Fitting a minibinder to the strands and loops of an RNase H domain

This site asks a binder to cover exposed aromatic and aliphatic side chains while satisfying the amides, hydroxyls and charges scattered among them. Burying a greasy surface is usually favorable, but burying a polar group without a partner is costly. The target is an RNase H type-1 domain-containing protein from Lactobacillaceae.

Target sequence: MYYKLYSDAAKSPSSDIIGIGVLLVDNHNQIQARFNGKATDNHEAEFKACIESLNFFKSKLSKRDYNKVTLTFFSDSKILVDSLNKRYAKHYQNYVNQILELESEYNLVFNNWIPDNKNHGAHNLANQALHDLN

Starting minibinder, 85 residues: SKALKKQINKDVIEFQEKNQGPILAEAKEEAKKQLKEEGIEVEGEDDDDFLKRSNKVANEKYSKADDGYLERFDKFVERKLALLQ

Predicted structure:
């Protein structure tokens, strides 16, 4: 089973409030989700969006299927993707550790950077989540 | 198997670096040049101004959704998964 998972975050300029957008894609379906959270900067927001996306993905699976899952996670955050692939982050190691633990449940997980214009679905959901609080 | 999964992970990282690495490296160097010309001092590759500029330049260097990378990546992964079956 092969899934693609996208996340993005939108941070309020005036507060720690963030919107999180998640897009889950397989050969047959596309599932959209959005959440709210808190982050002190844009990079932390992207790490938290990734965690939320992986929790959402896990909620859509039966445990018996975990070892049959291949997942590619996509983000337009270069620091996030580099940190996961290096298993190291100077300022965000606690988030890297959490994400790698979540990813360890599955057969194979790849982390792939994409440019902003390839992540419109997650971006729009993140902005909508931020505006839902109005 | 465990060894085959490790090799597949290495192969996928290498594919990403081969297909995205050169453009991302050029974007980093161009971002440094642009910020220097604007008089903005950068204190390493984790600096916010550098990361924002590098990502902007990378976006400008990549073509639109149909540049073929994402389709080539998916096909590459599918071929590697067939080795596990």
């Amino acid at each position: 089973m092969y899934y693609k998972l996208y996340s993005d975050a939108a941070k309020s300029p005036s507060s720690d409030i963030i919107g999180i957008g998640v897009l889950l894609v397989d050969n047959h379906n596309q599932i959209q989700a959005r959440f709210n959270g808190k982050a002190t900067d844009n990079h932390e927001a992207e790490f938290k969006a990734c965690i939320e996306s992986l929790n959402f993905f896990k909620s859509k699976l039966s445990k018996r299927d975990y070892n049959k899952v291949t997942l590619t996670f996509f983000s337009d955050s270069k620091i996030l993707v580099d940190s996961l692939n290096k298993r190291y982050a100077k300022h965000y190691q606690n988030y890297v550790n959490q994400i790698l633990e979540l990813e360890s449940e599955y057969n194979l997980v790849f982390n792939n950077w994409i440019p902003d214009n390839k992540n419109h679905g997650a971006h729009n959901l993140a902005n909508q989540a931020l505006h839902d609080l109005n | 198997s465990k060894a085959l999964k490790k090799q597949i992970n290495k192969d996928v990282i290498e594919f990403q670096e081969k297909n995205q690495g050169p453009i991302l490296a050029e974007a980093k160097e161009e971002a440094k040049k642009q910020l220097k010309e604007e008089g903005i001092e950068v204190e390493g590759e984790d600096d916010d101004d550098f990361l924002k500029r590098s990502n902007k330049v990378a976006n400008e260097k990549y073509s639109k959704a149909d540049d073929g990378y994402l389709e080539r990546f998916d096909k590459f992964v599918e071929r590697k998964l067939a080795l596990l079956q």

The binder's first and third helices lie mainly against the target's strands, while its second reaches neighboring loops and helices. Every structure and outcome here is a computational prediction, and none comes from an assay.

The candidates form a ranked series, each built on and compared with the best design so far, the incumbent. Substituted residues always belong to the binder, and the residues they touch belong to the target.

Q: What do D46->L and A65->Y do? Loop residue D46 forms a salt bridge with target K90, while A65 in helix 2 has no lasting contact.

A: Predicted binding is essentially unchanged, so the start remains the incumbent. L46 rests against K90 and Y65 finds no partner, suggesting that the salt bridge is replaceable.

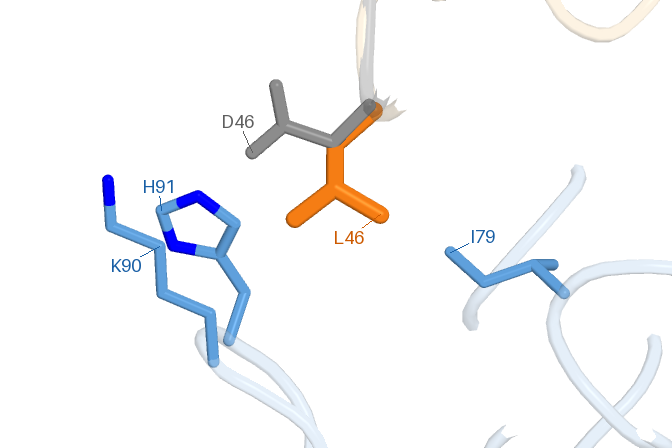
D46->L near target I79, K90 and H91, with the old side chain gray, the new one orange and target residues blue. Here and below, any dashes link polar atoms that lie close in one sampled model; some don't hold up in repeat predictions, and the text doesn't count them.

Q: How does A65->E fare with F73->N? A65 sits free of the target, while F73 in helix 3 covers T72 and N112.

A: Predicted binding is weaker. E65 stays unengaged, N73 only grazes the strands, and helix 1 contacts rearrange. A small amide probably cannot replace the ring's surface.

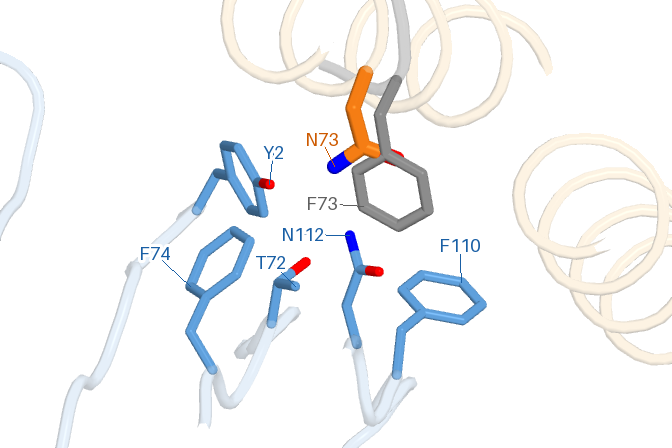
F73->N with target Y2, T72, F74, F110 and N112.

Q: What about I8->Y and L24->D in helix 1? I8 touches target F110, and L24 lies against K78 and W113.

A: Predicted affinity decreases. Y8 adds target L108, and D24 pairs with K78 but leaves W113. The salt bridge may not repay uncovering the tryptophan, though Y8 could also contribute.

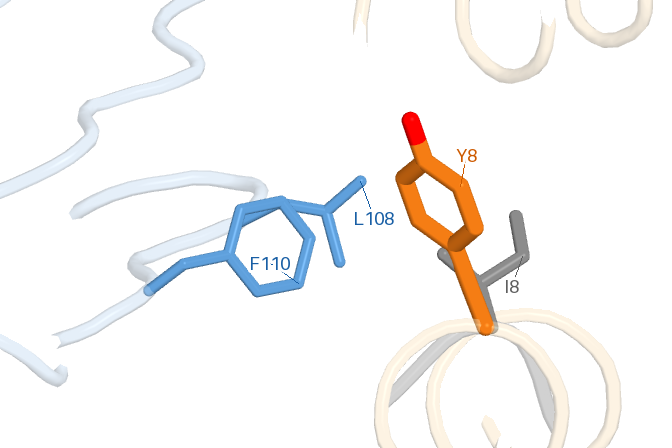
I8->Y beside target L108 and F110.

Q: What if D46->L comes with A58->L? D46 pairs with target K90, and A58 in helix 2 touches W113.

A: Predicted binding is about the same. L46 still meets K90. L58 reaches K78 and W113, but binder L24 loses W113, so one leucine may simply displace the other.

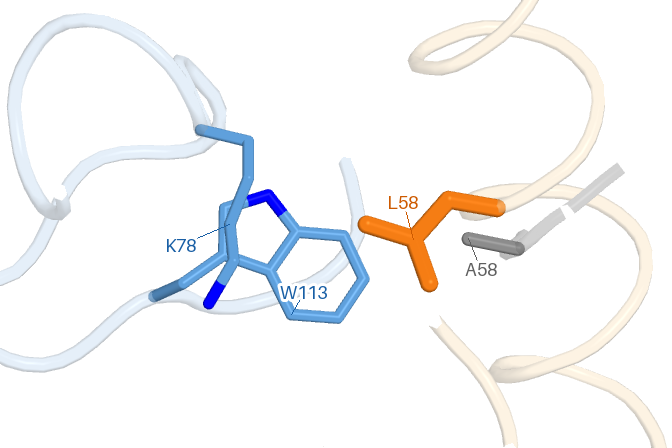
A58->L beside target K78 and W113.

Q: What follows from S63->D and V77->I? S63 in helix 2 skims target N117, and V77 in helix 3 contacts Y2 and F110.

A: Predicted affinity holds steady. I77 keeps the same partners, D63 hydrogen-bonds to N117, and binder N55 bonds to W113. These bonds may only replace ones made with water.

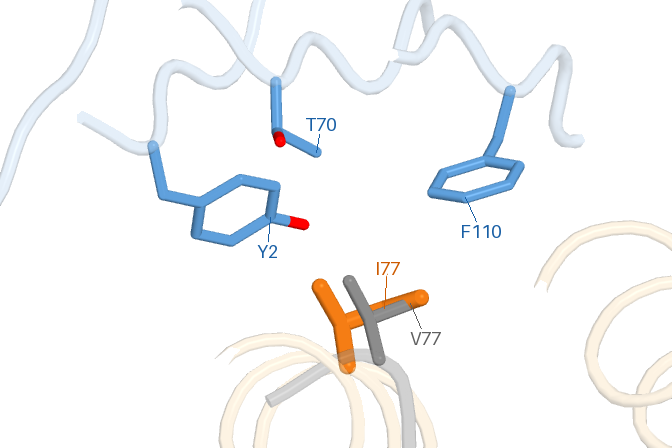
V77->I with target Y2, T70 and F110.

Q: What does L24->F do alone, where leucine lies against target K78 and W113?

A: Predicted binding is stronger, and this candidate becomes the incumbent. F24 keeps both partners, although some contacts elsewhere drop away, including binder A58's with W113. A broad ring probably fits the indole and the lysine's hydrocarbon stem better.

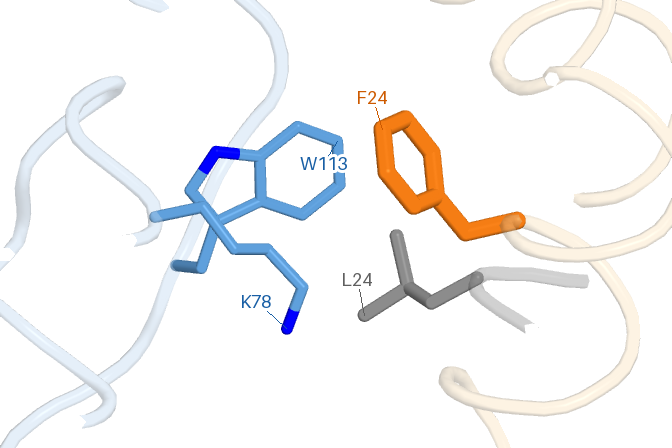
L24->F beside target K78 and W113.

Q: With F24 in place, what about V12->I and N59->M? V12 in helix 1 touches target F110, while N59 in helix 2 meets P115 and hydrogen-bonds to D116.

A: Predicted binding is effectively unchanged. I12 keeps F110, M59 trades the hydrogen bond for contact with W113, and binder K56 pairs with D116. Gains and losses may cancel.

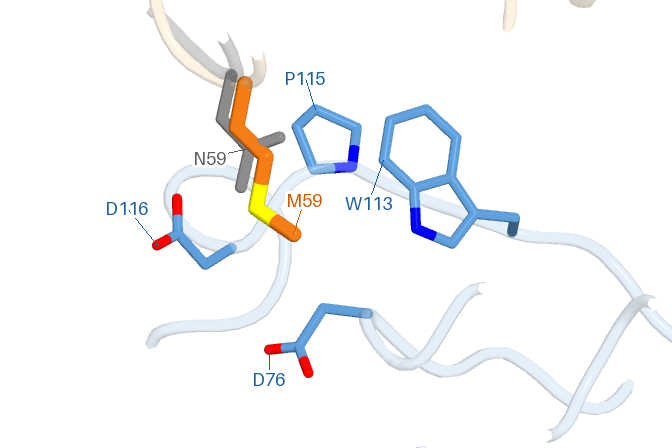
N59->M with target D76, W113, P115 and D116.

Q: How do L70->K and L81->E fare in helix 3? These leucines touch target I114 and T70, respectively.

A: The pair is predicted to impair binding. K70 leaves I114 for F74 and hydrogen-bonds to Y6, while E81 bonds to target T70. Partly burying the charges probably costs more than these bonds return.

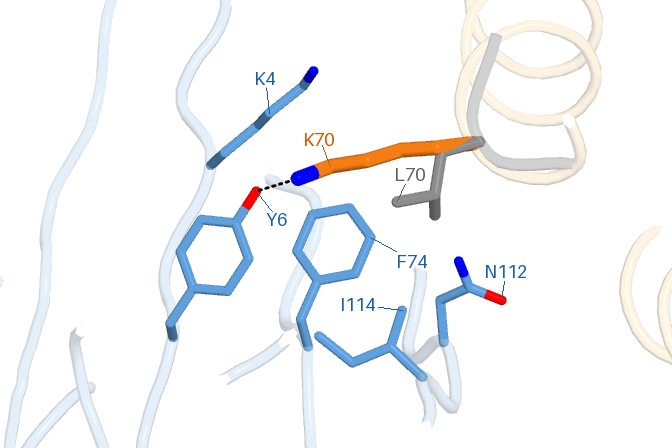
L70->K with target K4, Y6, F74, N112 and I114.

Q: What happens with N9->F in helix 1, where asparagine only brushes target L108, V109 and F110?

A: Predicted binding is reduced. F9 settles on F110, but binder I8 loses its contact there. Despite added contacts along helix 3, the ring may crowd a patch that is already covered.

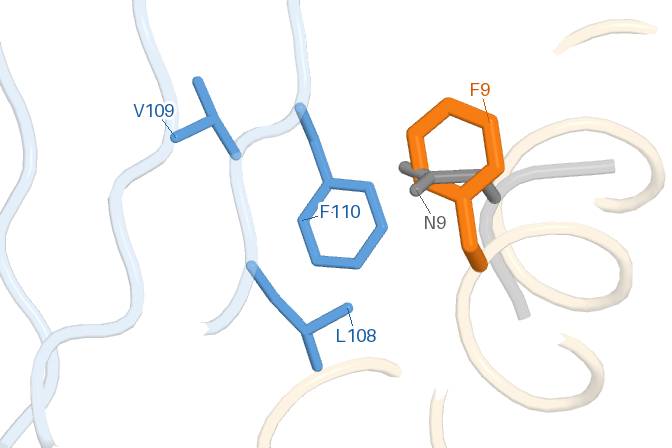
N9->F beside target L108, V109 and F110.

Q: What about Y69->N with F73->T? Both helix 3 rings touch target N112, with Y69 also hydrogen-bonding to it and F73 also covering T72.

A: Predicted affinity decreases sharply. N69 has no stable partner, and T73 scarcely reaches N112. Removing both rings probably hollows out the middle of the interface.

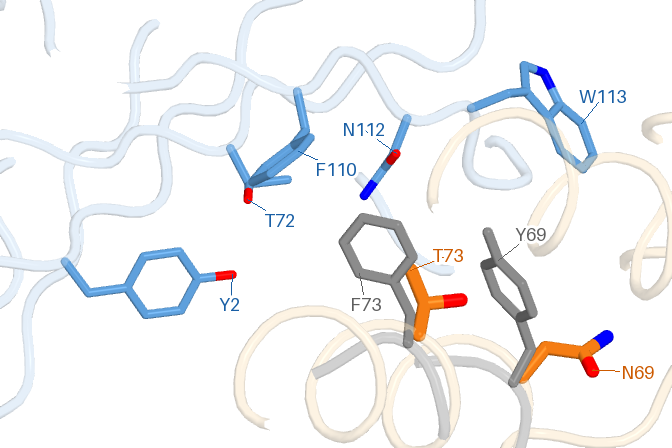
Y69->N and F73->T with target Y2, T72, F110, N112 and W113.

Q: What do K5->I and E17->R do in helix 1? K5 hydrogen-bonds to target N107 and touches L108, while E17 has no regular partner.

A: Predicted binding is weaker. I5 keeps L108 but loses the bond, R17 remains unengaged, and binder I8 slips off F110. Lysine may help position this end of the helix.

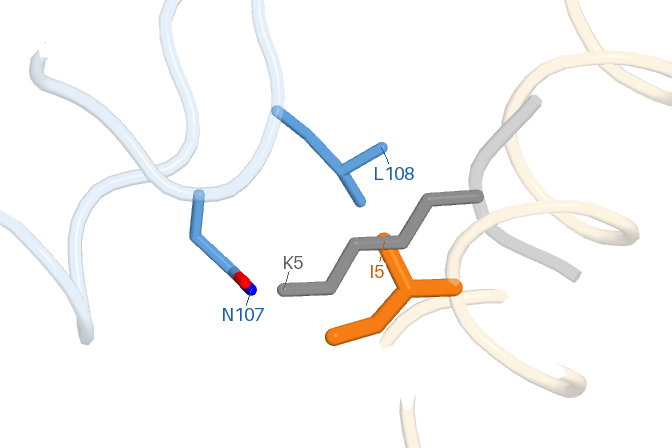
K5->I beside target N107 and L108.

Q: How does Q20->T fare with L70->F? Q20 in helix 1 touches target W113 and bonds to its backbone, while L70 contacts I114.

A: Predicted affinity stays about level. T20 disengages and binder D67 loses a salt bridge to K118, but F70 spreads across I114, P115 and K118, possibly compensating.

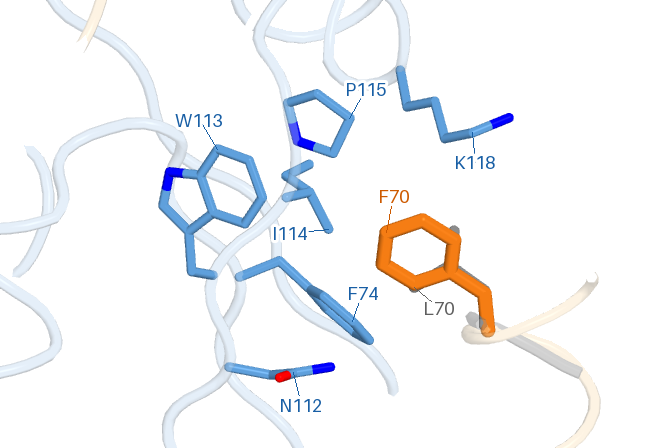
L70->F with target F74, N112, W113, I114, P115 and K118.

Q: What follows from F24->I and D74->L? F24 covers target K78 and W113, and D74 in helix 3 forms a salt bridge with K4.

A: These substitutions are predicted to impair binding. I24 keeps both partners, and L74 touches K4 without balancing its charge. The lost ring, the lost salt bridge or both could be responsible.

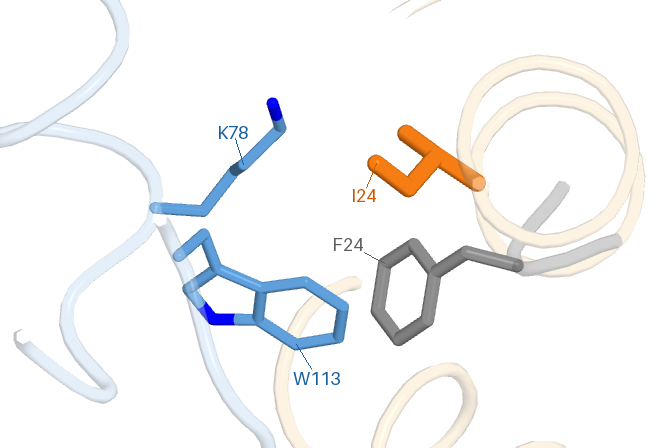
F24->I beside target K78 and W113.

Q: What about Y69->H and L81->Y? Y69 lies against target N112 and bonds to it, while L81 touches T70.

A: Predicted binding is much weaker. Y81 keeps T70 and bonds to the backbone of M1, but H69 disengages and binder L70 loses I114. Both large drops so far involve replacing Y69, which points to that tyrosine without isolating it.

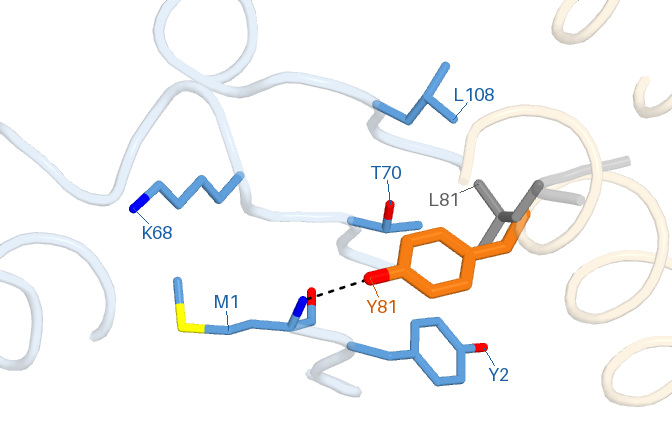
L81->Y with target M1, Y2, K68, T70 and L108.

Q: What do I13->L and F73->Y do? I13 in helix 1 grazes target N85, and F73 covers T72 and N112.

A: Predicted affinity increases, and both substitutions join F24 in the incumbent. L13 rests on N85, while Y73 keeps the ring's contacts, adds target F74 and hydrogen-bonds to T72. A closer fit at either position could explain the gain.

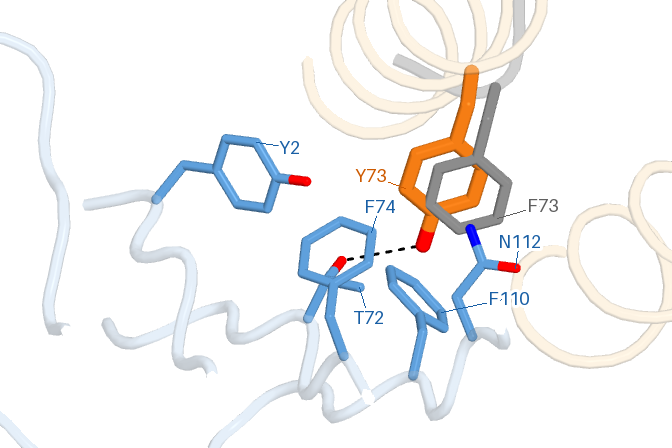
F73->Y with target Y2, T72, F74, F110 and N112.

Q: What if N9->Q accompanies the reversal Y73->F? N9 skims target L108 through F110, while Y73 bonds to T72 and touches F74 and N112.

A: Predicted binding is about the same, so N9 and Y73 stay. F73 gives up the bond and F74, while Q9 touches L108 and F110 and bonds to the V109 backbone. Either glutamine compensates or the hydroxyl matters little.

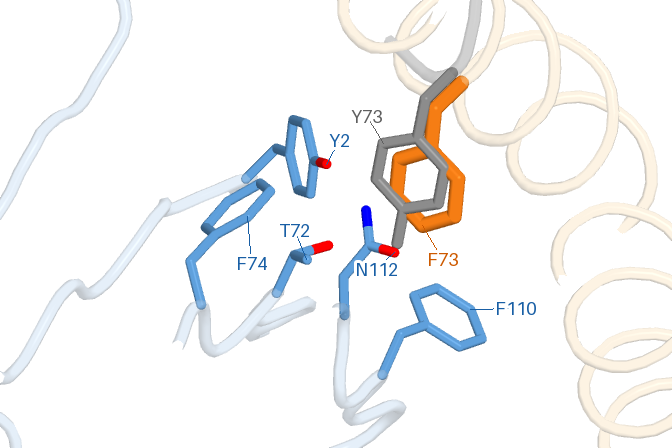
Y73->F with target Y2, T72, F74, F110 and N112.

Q: How do Q16->L and F24->S fare? Q16 in helix 1 bonds to the target's N111 backbone and touches N112, while F24 covers K78 and W113.

A: Predicted binding is reduced, and the binder shifts on the target. L16 keeps only N112, S24 disengages, and binder E60 and K61 move onto W113. Losing both a backbone bond and a ring plausibly unseats helix 1.

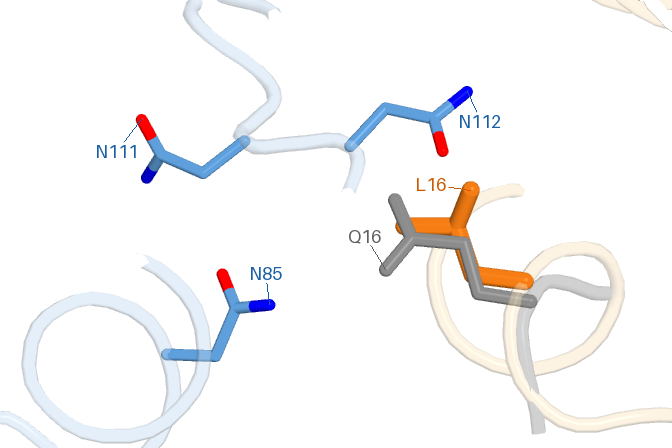
Q16->L with target N85, N111 and N112.

Q: What about N59->S and Y62->M in helix 2? N59 touches target P115 and D116 and bonds to the latter's backbone, while Y62 lies on W113 and P115.

A: Predicted binding is improved, and both substitutions are kept. S59 retains P115 and the backbone bond, and M62 has the tyrosine's partners. The contacts do not explain the gain, though smaller or more flexible side chains may fit more easily.

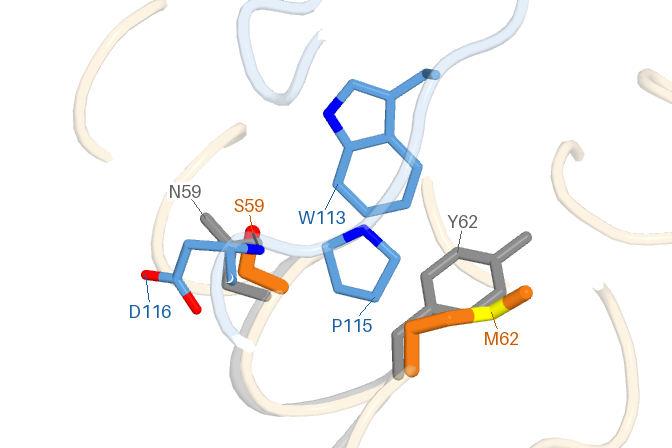
N59->S and Y62->M with target W113, P115 and D116.

The best design of the series carries I13->L, L24->F, N59->S, Y62->M and F73->Y, and its predicted binding is far stronger than the start's, with a confidently modelled interface.

Final sequence: SKALKKQINKDVLEFQEKNQGPIFAEAKEEAKKQLKEEGIEVEGEDDDDFLKRSNKVASEKMSKADDGYLERYDKFVERKLALLQ

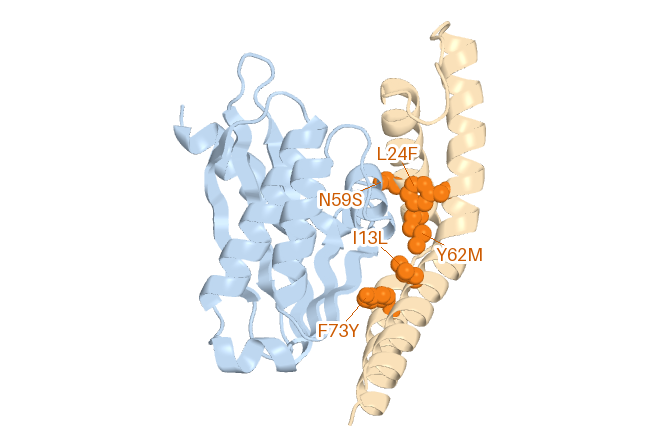
The final complex, with the target pale blue, the binder pale orange and side chains that differ from the start as orange spheres.

The predictions favor aromatic rings at three binder positions: phenylalanine at 24 against target K78 and W113, tyrosine at 69 against N112, and tyrosine or phenylalanine at 73 over T72. Only F24's benefit is shown by a lone substitution. Leucine at 13 is favored together with Y73, as is serine at 59 together with methionine at 62, beside target P115.

Around these, the favored designs keep nonpolar side chains at binder positions 8 and 12 over target F110, and at 70, 77 and 81 along helix 3. They also keep matched polar groups, with binder K5 meeting target N107, Q16 the N111 backbone, and D74 the charge of K4.

The predictions argue against shrinking the three rings to small polar residues, charging positions 70 and 81 together, or putting a bulky ring at 9. Extra contacts alone are a poor guide here, since several candidates gain them without any rise in predicted affinity.